Side-chain changes in a minibinder modelled against a Mahella DUF4351 protein

The target was a DUF4351 domain-containing protein from Mahella sp., possibly a single domain of it. The starting site lay along its helices, where exposed hydrophobic side chains were bordered by charged ones, and the binder was a 72-residue design with two helices.

Target sequence: MTWDNSNLAKIYKEIGREEGIAEGIEKGIEKGKAEGIAEAIERGIEKGKAEMIVRFLRKRFGTLSEDYVEKIREQNDAVLETIADTIFEINDVEQLNDYLK

Starting binder sequence: SPPLASLSPRERERELRRLGRARRLHMAYFGALRRVRANVREVKSGKSDPAEALERLARALREVERASRRAQ

Structure prediction before any mutation:
Amino acid sequence: MTWDNSNLAKIYKEIGREEGIAEGIEKGIEKGKAEGIAEAIERGIEKGKAEMIVRFLRKRFGTLSEDYVEKIREQNDAVLETIADTIFEINDVEQLNDYLK
Amino acid sequence: SPPLASLSPRERERELRRLGRARRLHMAYFGALRRVRANVREVKSGKSDPAEALERLARALREVERASRRAQ
Repeated sequence: MTWDNSNLAKIYKEIGREEGIAEGIEKGIEKGKAEGIAEAIERGIEKGKAEMIVRFLRKRFGTLSEDYVEKIREQNDAVLETIADTIFEINDVEQLNDYLK
Repeated sequence: SPPLASLSPRERERELRRLGRARRLHMAYFGALRRVRANVREVKSGKSDPAEALERLARALREVERASRRAQ
């Protein structure tokens, strides 16, 4: 069983150099939360790019094989950006093979 | 979908409008994603107050959500 964060913060405020130490701990937690949220959103950006590319191609071609969908979802950010930048020049679904690894 | 040249004039006009809308929605969505990434960089830089940077990031994420809904 672990201490909760509010209880831990109260203990440090009472023991140490109260205002400065407590404020530093609180700001450190907030910075860690912000950085953790930013990291999660960074990963979500790539997923969001892949999903929008898939939606566009389905609208353009009517269907998109599950194999192509899975391959698009596996691509790194640089490949997804390239596809997105040139997506209006993709007129044949087999042109995707030029981008996908 | 069939090439534009194989469509009637009326069908071709409709398809061009559909593609134009799709292009606008695509550009808006990816533009919103780029703004999210800029805000992520700001948070990771540590230069801004974390709460203020997260608020700007939240606003950018709402733009992406709105653009995504329009693209459906």

All structures and outcomes were computed, not measured, with changes in binding inferred from a prediction model's score for each interface. Every mutant was compared with the parent sequence, meaning the best design up to that point.

The first mutant combined S1D, K44S and L57S and was inferior by the score, with no reliable pose. Binder Ser1 had made no steady contact, but Lys44 had formed a salt bridge with target Glu39, and Leu57 had rested on target Ile41. Small polar serines could plausibly replace neither interaction.

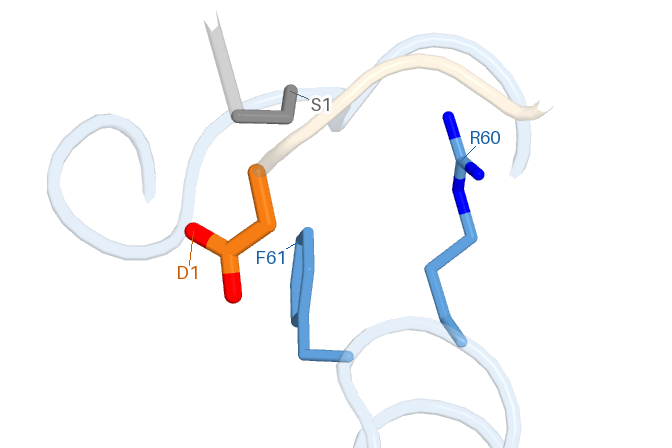
S1D is shown with target Arg60 and Phe61, with the old side chain gray, the new one orange and target residues blue. Each close-up shows one of several predicted models, with close polar atoms joined by dashes; the text counts only contacts that most of the models share.

Y29K also scored as inferior, and its placement was uncertain. Binder Tyr29, in the first helix, had covered target Gly48 and Met52 and hydrogen-bonded to the Gly48 backbone. A flexible, charged lysine probably suited this flat patch less well than a ring.

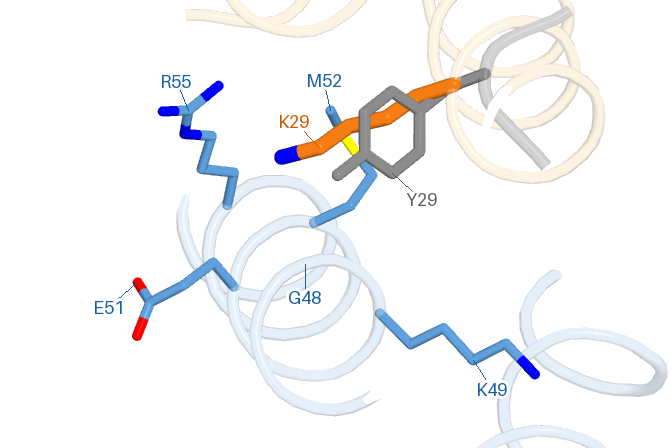
Y29K is overlaid on the parent pose near target Gly48, Met52 and Arg55.

Together, R23Y, V43A and S68K gave an inferior score and no dependable complex. In the parent, binder Arg23 had touched target Phe88, Val43 had met target Ala34 and Ala38, and Ser68 had hydrogen-bonded to target Arg55. The three effects could not be separated.

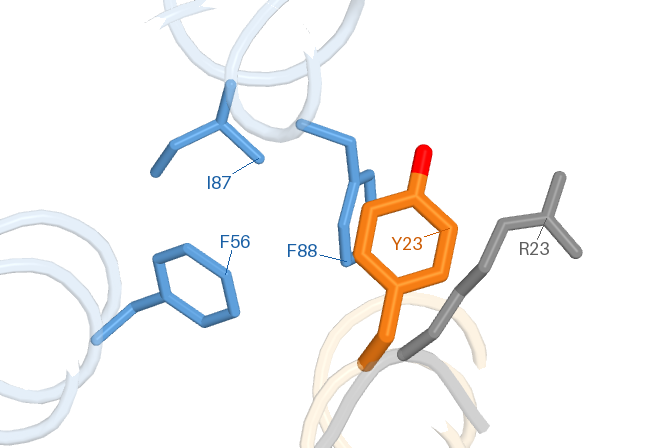
R23Y is overlaid on the parent pose near target Phe56, Ile87 and Phe88.

The mutant carrying R23V, R37W and K44V was inferior and could not be placed with confidence. It removed three positive charges from the binder, including Arg37, which had bridged target Glu42 and Asp77, and Lys44, the partner of target Glu39. Hydrophobic replacements may have left these acids uncompensated.

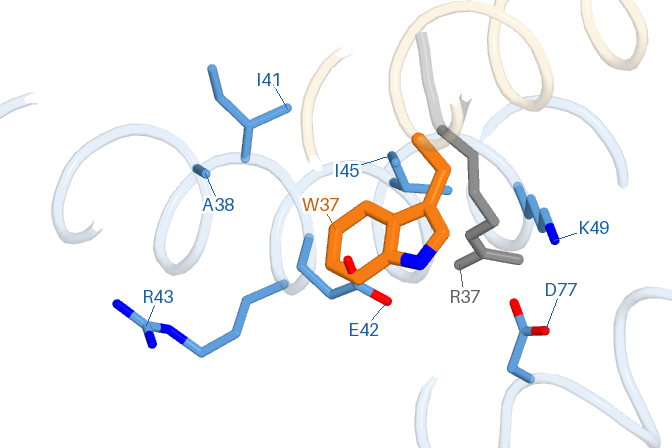
R37W is overlaid on the parent pose near target Glu42, Ile45 and Asp77.

With A22T, R37K and L54Y, the score was essentially unchanged. Binder Thr22 reached target Phe56 more fully than alanine had, and Lys37 kept the bridge to target Asp77 but not Glu42. Tyr54 lost the leucine's contacts with target Ala34 and Ile37. Gains and losses may have cancelled in the shifted pose, and the starting design remained the parent.

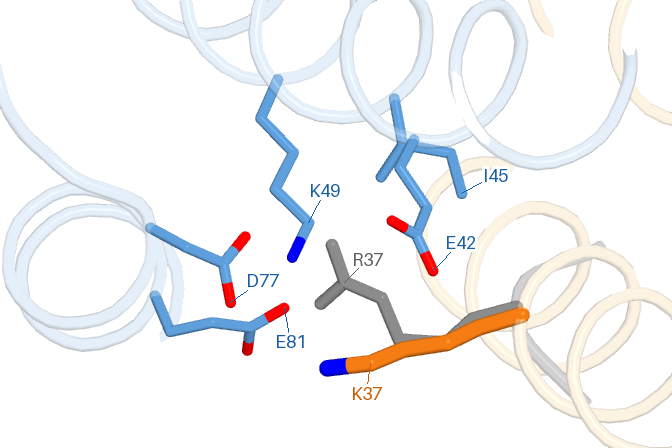
R37K is shown with target Glu42, Lys49 and Asp77.

R34N proved far superior by the score. Binder Arg34, in the first helix, had lacked a steady partner, whereas Asn34 hydrogen-bonded to target Lys49 and Glu81. A short, neutral amide can both accept and donate hydrogen bonds, which likely suited this oppositely charged pair. As the pose shifted, binder Tyr29 gained a hydrogen bond to target Glu18 and Phe30 met target Glu81, while His26 exchanged target Ala84 and Ile87 for Met52. This mutant became the parent sequence.

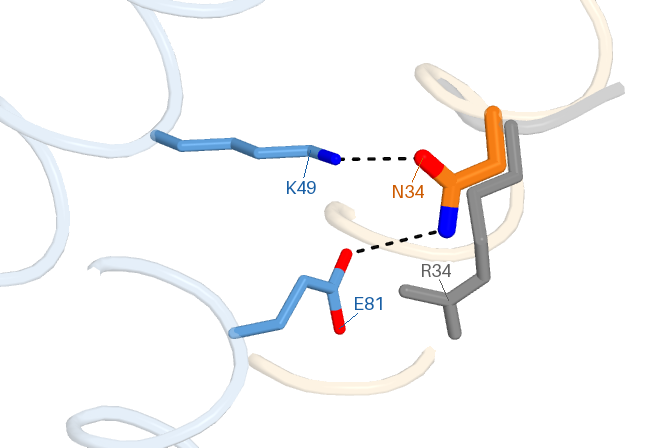
R34N is shown with target Lys49 and Glu81, with the old binder overlaid on the new pose.

For R23H, the score was far inferior. Binder His23 retained target Phe88 and added Phe56, so local packing did not explain the decline. The pose moved, however, separating binder Tyr29, Arg37 and Arg62 from contacts with target Glu18, Glu42 and Glu14, respectively.

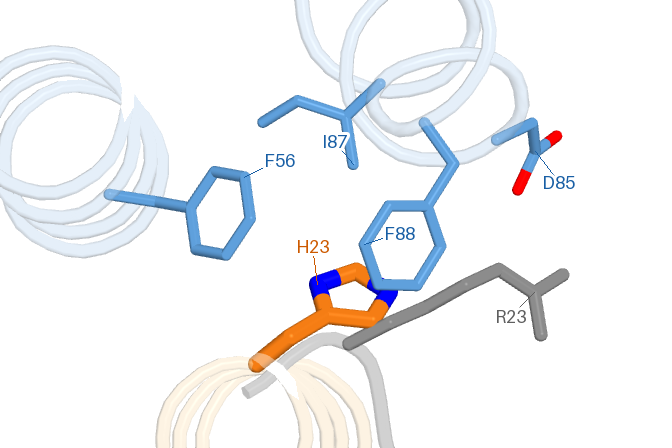
R23H is shown with target Phe56 and Phe88.

L57M, A58G and Q72R together scored as far inferior. In a shifted pose, binder residue 57 left target Trp3 for Ala38 and Ile41, and Gly58 lost the alanine's marginal contacts. The terminal Arg72 gave up a backbone hydrogen bond to target Lys59 and approached target Arg55. Charge repulsion and a helix loosened by glycine may both have contributed.

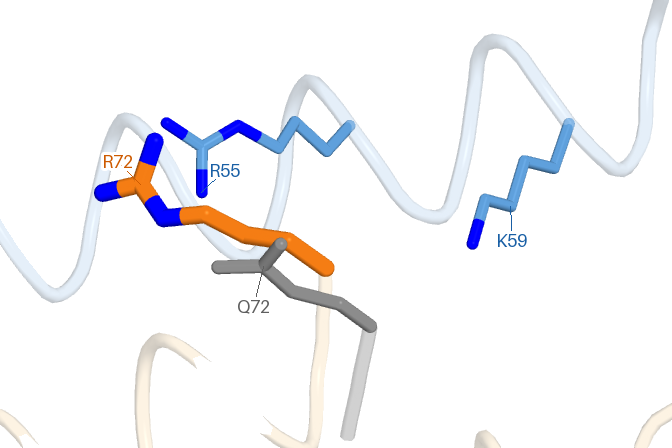
Q72R is shown with target Arg55 and Lys59.

Combining A22D, R23I and H26F produced a far inferior mutant. Binder Asp22 formed a salt bridge with target Lys59, Ile23 lay against target Phe56 and Phe88, and Phe26 spread across target Met52, Ile53, Phe56, Ala84 and Ile87. These contacts looked favorable, but the binder shifted and its Arg37 lost the bridge to target Glu42, a possible cost.

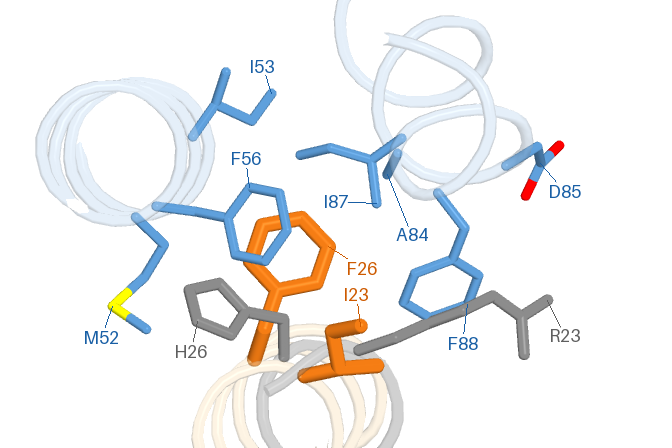
H26F and R23I are shown with target Met52, Phe56, Ile87 and Phe88.

R62E, in the second helix, was inferior by the score. Binder Arg62 had paired with target Glu14, whereas Glu62 only grazed target Ile15. The charge reversal removed that salt bridge, and binder Tyr29 also lost its hydrogen bond to target Glu18.

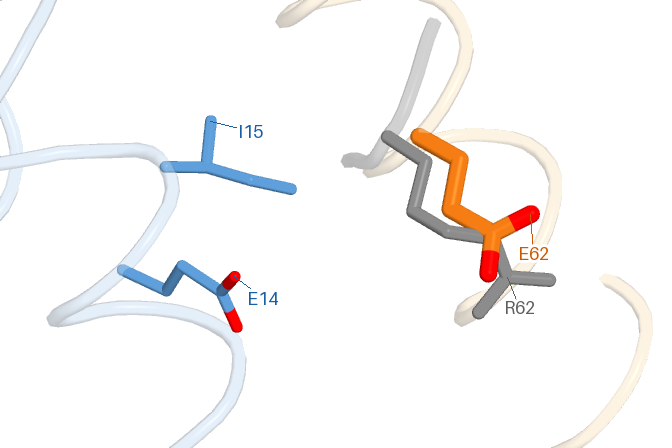
R62E is shown with target Glu14 and Ile15.

The change L33I scored as far inferior and left the pose unresolved. Binder Leu33 had nestled against target Ile45 and Lys49. Isoleucine is equally large but branches nearer the backbone, which suggested that shape mattered here beyond hydrophobicity.

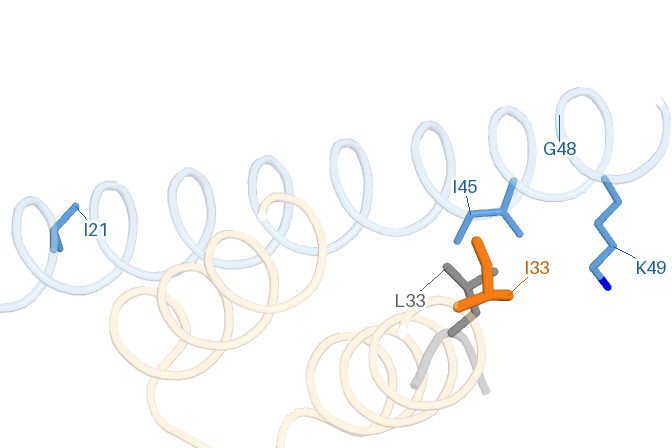
L33I is shown with target Ile45, Gly48 and Lys49.

A mutant with A22G, R23Q and F30L was far inferior, again without a trustworthy pose. Binder Ala22 and Arg23 had bordered target Phe88, while Phe30 had sat among target Lys49, Ile53, Glu81 and Ala84. Leucine may have underfilled that space, although the other changes could also have been responsible.

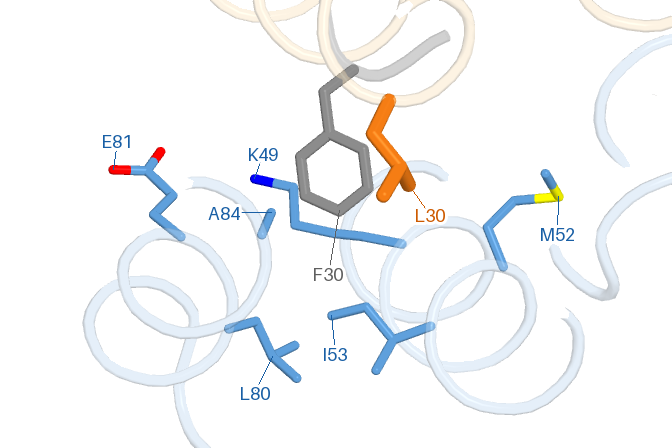
F30L is shown with target Lys49, Ile53, Glu81 and Ala84.

Y29L yielded a far inferior score and no convincing placement. Binder Tyr29 had been covering target Gly48 and Met52 while hydrogen-bonding to target Glu18. Leucine, like lysine earlier, lacked both the ring and the hydroxyl, so either feature may have mattered.

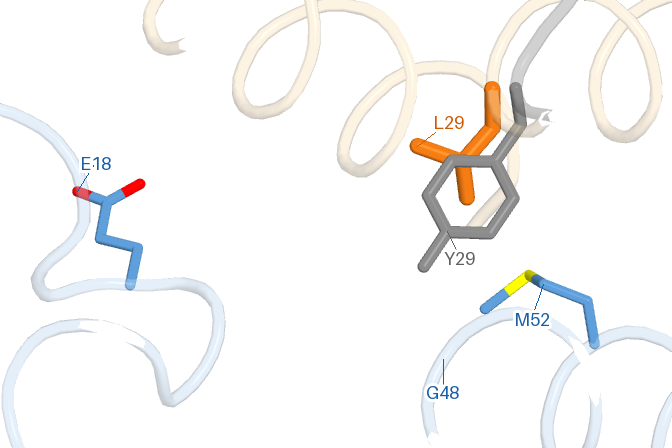
Y29L is shown with target Glu18, Gly48 and Met52.

On its own, S68K was superior by the score. Binder Ser68, late in the second helix, had hydrogen-bonded to target Glu18, and the longer lysine both lay against that glutamate and formed a salt bridge. This apparently outweighed the loss of binder Gln72's backbone bond to target Lys59. The earlier mutant containing S68K had carried two other changes and started from a pose with residue 68 beside target Arg55. The single change was carried forward.

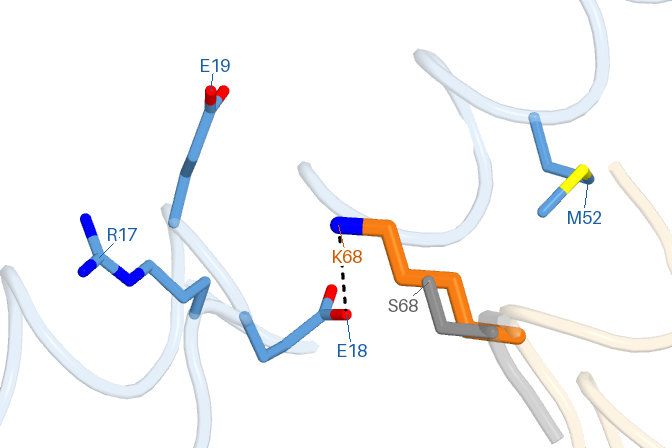
S68K is shown with target Arg17, Glu18 and Glu19.

In the new parent sequence, R62E again scored as inferior. Binder Glu62 now settled against target Ile15, but this seemingly did not make up for the lost salt bridge to target Glu14.

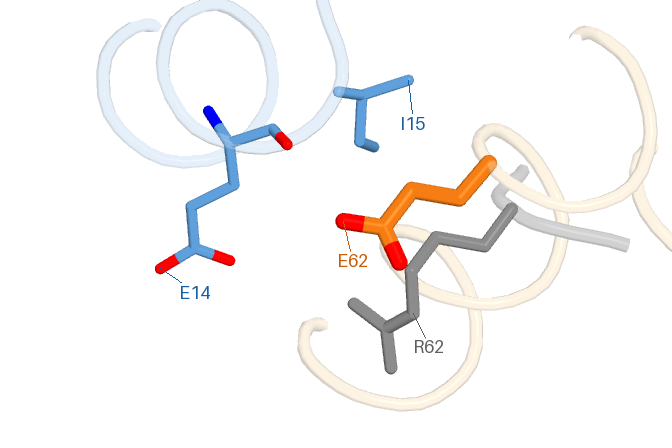
R62E is shown with target Glu14 and Ile15.

R23H was likewise inferior in this background. Binder His23 kept target Phe88, added Ile87 and hydrogen-bonded to the target Ala84 backbone. Once more, the local contacts offered no explanation.

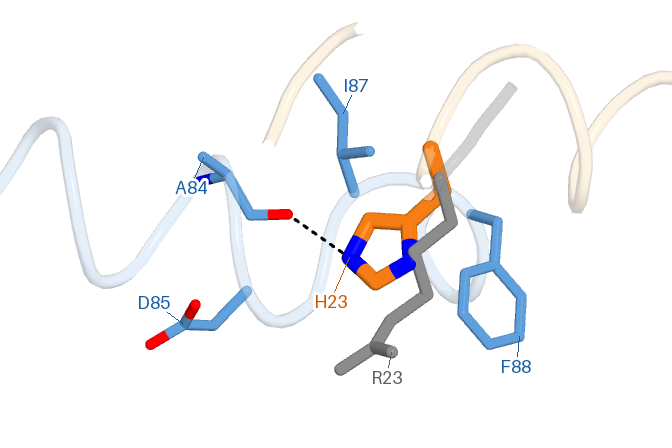
R23H is shown with target Ala84, Ile87 and Phe88.

The combination of H26M, R62E and V64A was far superior by the score. Binder His26 had touched target Met52, Phe56 and Phe88, whereas Met26 contacted Met52, Ile53, Ala84 and Ile87. Binder Glu62 traded target Glu14 for Ile15, and Ala64 lost the valine's contact with target Glu18. Elsewhere, binder Arg23 gained target Ile87 and Leu33 gained target Gly48.

Since R62E alone had been inferior, a flexible methionine fitting the hydrophobic patch was a plausible source of the gain. It was never tested alone, however, and phenylalanine had reached similar residues in a far inferior mutant. All three changes entered the parent sequence.

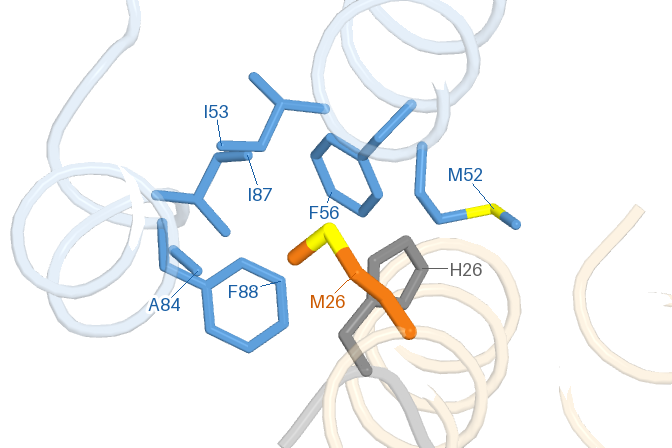
H26M is shown with target Met52, Ile53, Ala84 and Ile87.

R23L, N34D and E62D gave a far inferior mutant with no reliable pose. Binder Arg23 had by then been hydrogen-bonding to the backbone of target Ala84 and Asp85, which leucine's side chain cannot do. Asp34 would put a negative charge beside target Glu81, and Asp62 shortened the side chain that had met target Ile15. No one change could be singled out.

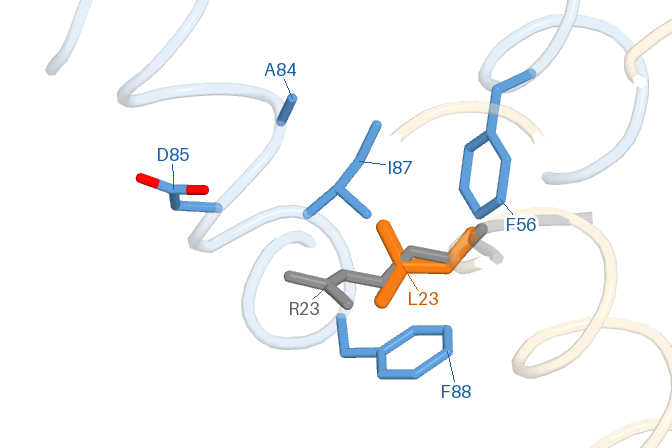
R23L is overlaid on the parent pose near target Ala84, Asp85 and Phe88.

The best design overall carried H26M, R34N, R62E, V64A and S68K. It was far superior to the starting design by the score, with a confidently predicted interface.

Final binder sequence: SPPLASLSPRERERELRRLGRARRLMMAYFGALNRVRANVREVKSGKSDPAEALERLARALEEAERAKRRAQ

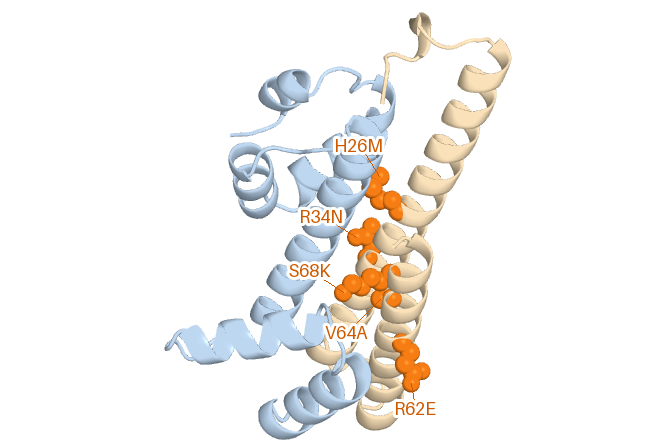
The final complex is shown with the target pale blue, the binder pale orange and side chains differing from the start as orange spheres.

Overall, the predictions favored a binder whose first helix laid hydrophobic side chains along the target surface formed by Ile45, Gly48, Met52, Ile53, Ala84 and Ile87. Single changes supported tyrosine at binder position 29 and leucine at 33, while methionine at 26 and phenylalanine at 30 were supported only by contacts and combined changes. Around this core, the models favored a neutral amide at binder position 34 for target Lys49 and Glu81, and arginine at 23 beside target Phe88. They were also consistent with a positive charge at binder position 37 facing target Asp77. Lysine at binder position 68 helped when near target Glu18, although that salt bridge was not evident in the final model.

The changes to avoid, as predicted, were lysine or leucine at binder position 29, isoleucine at 33, histidine at 23 and an isolated charge reversal at 62. Added local contacts did not reliably improve predicted binding, particularly when the binder shifted away from the target's acidic residues.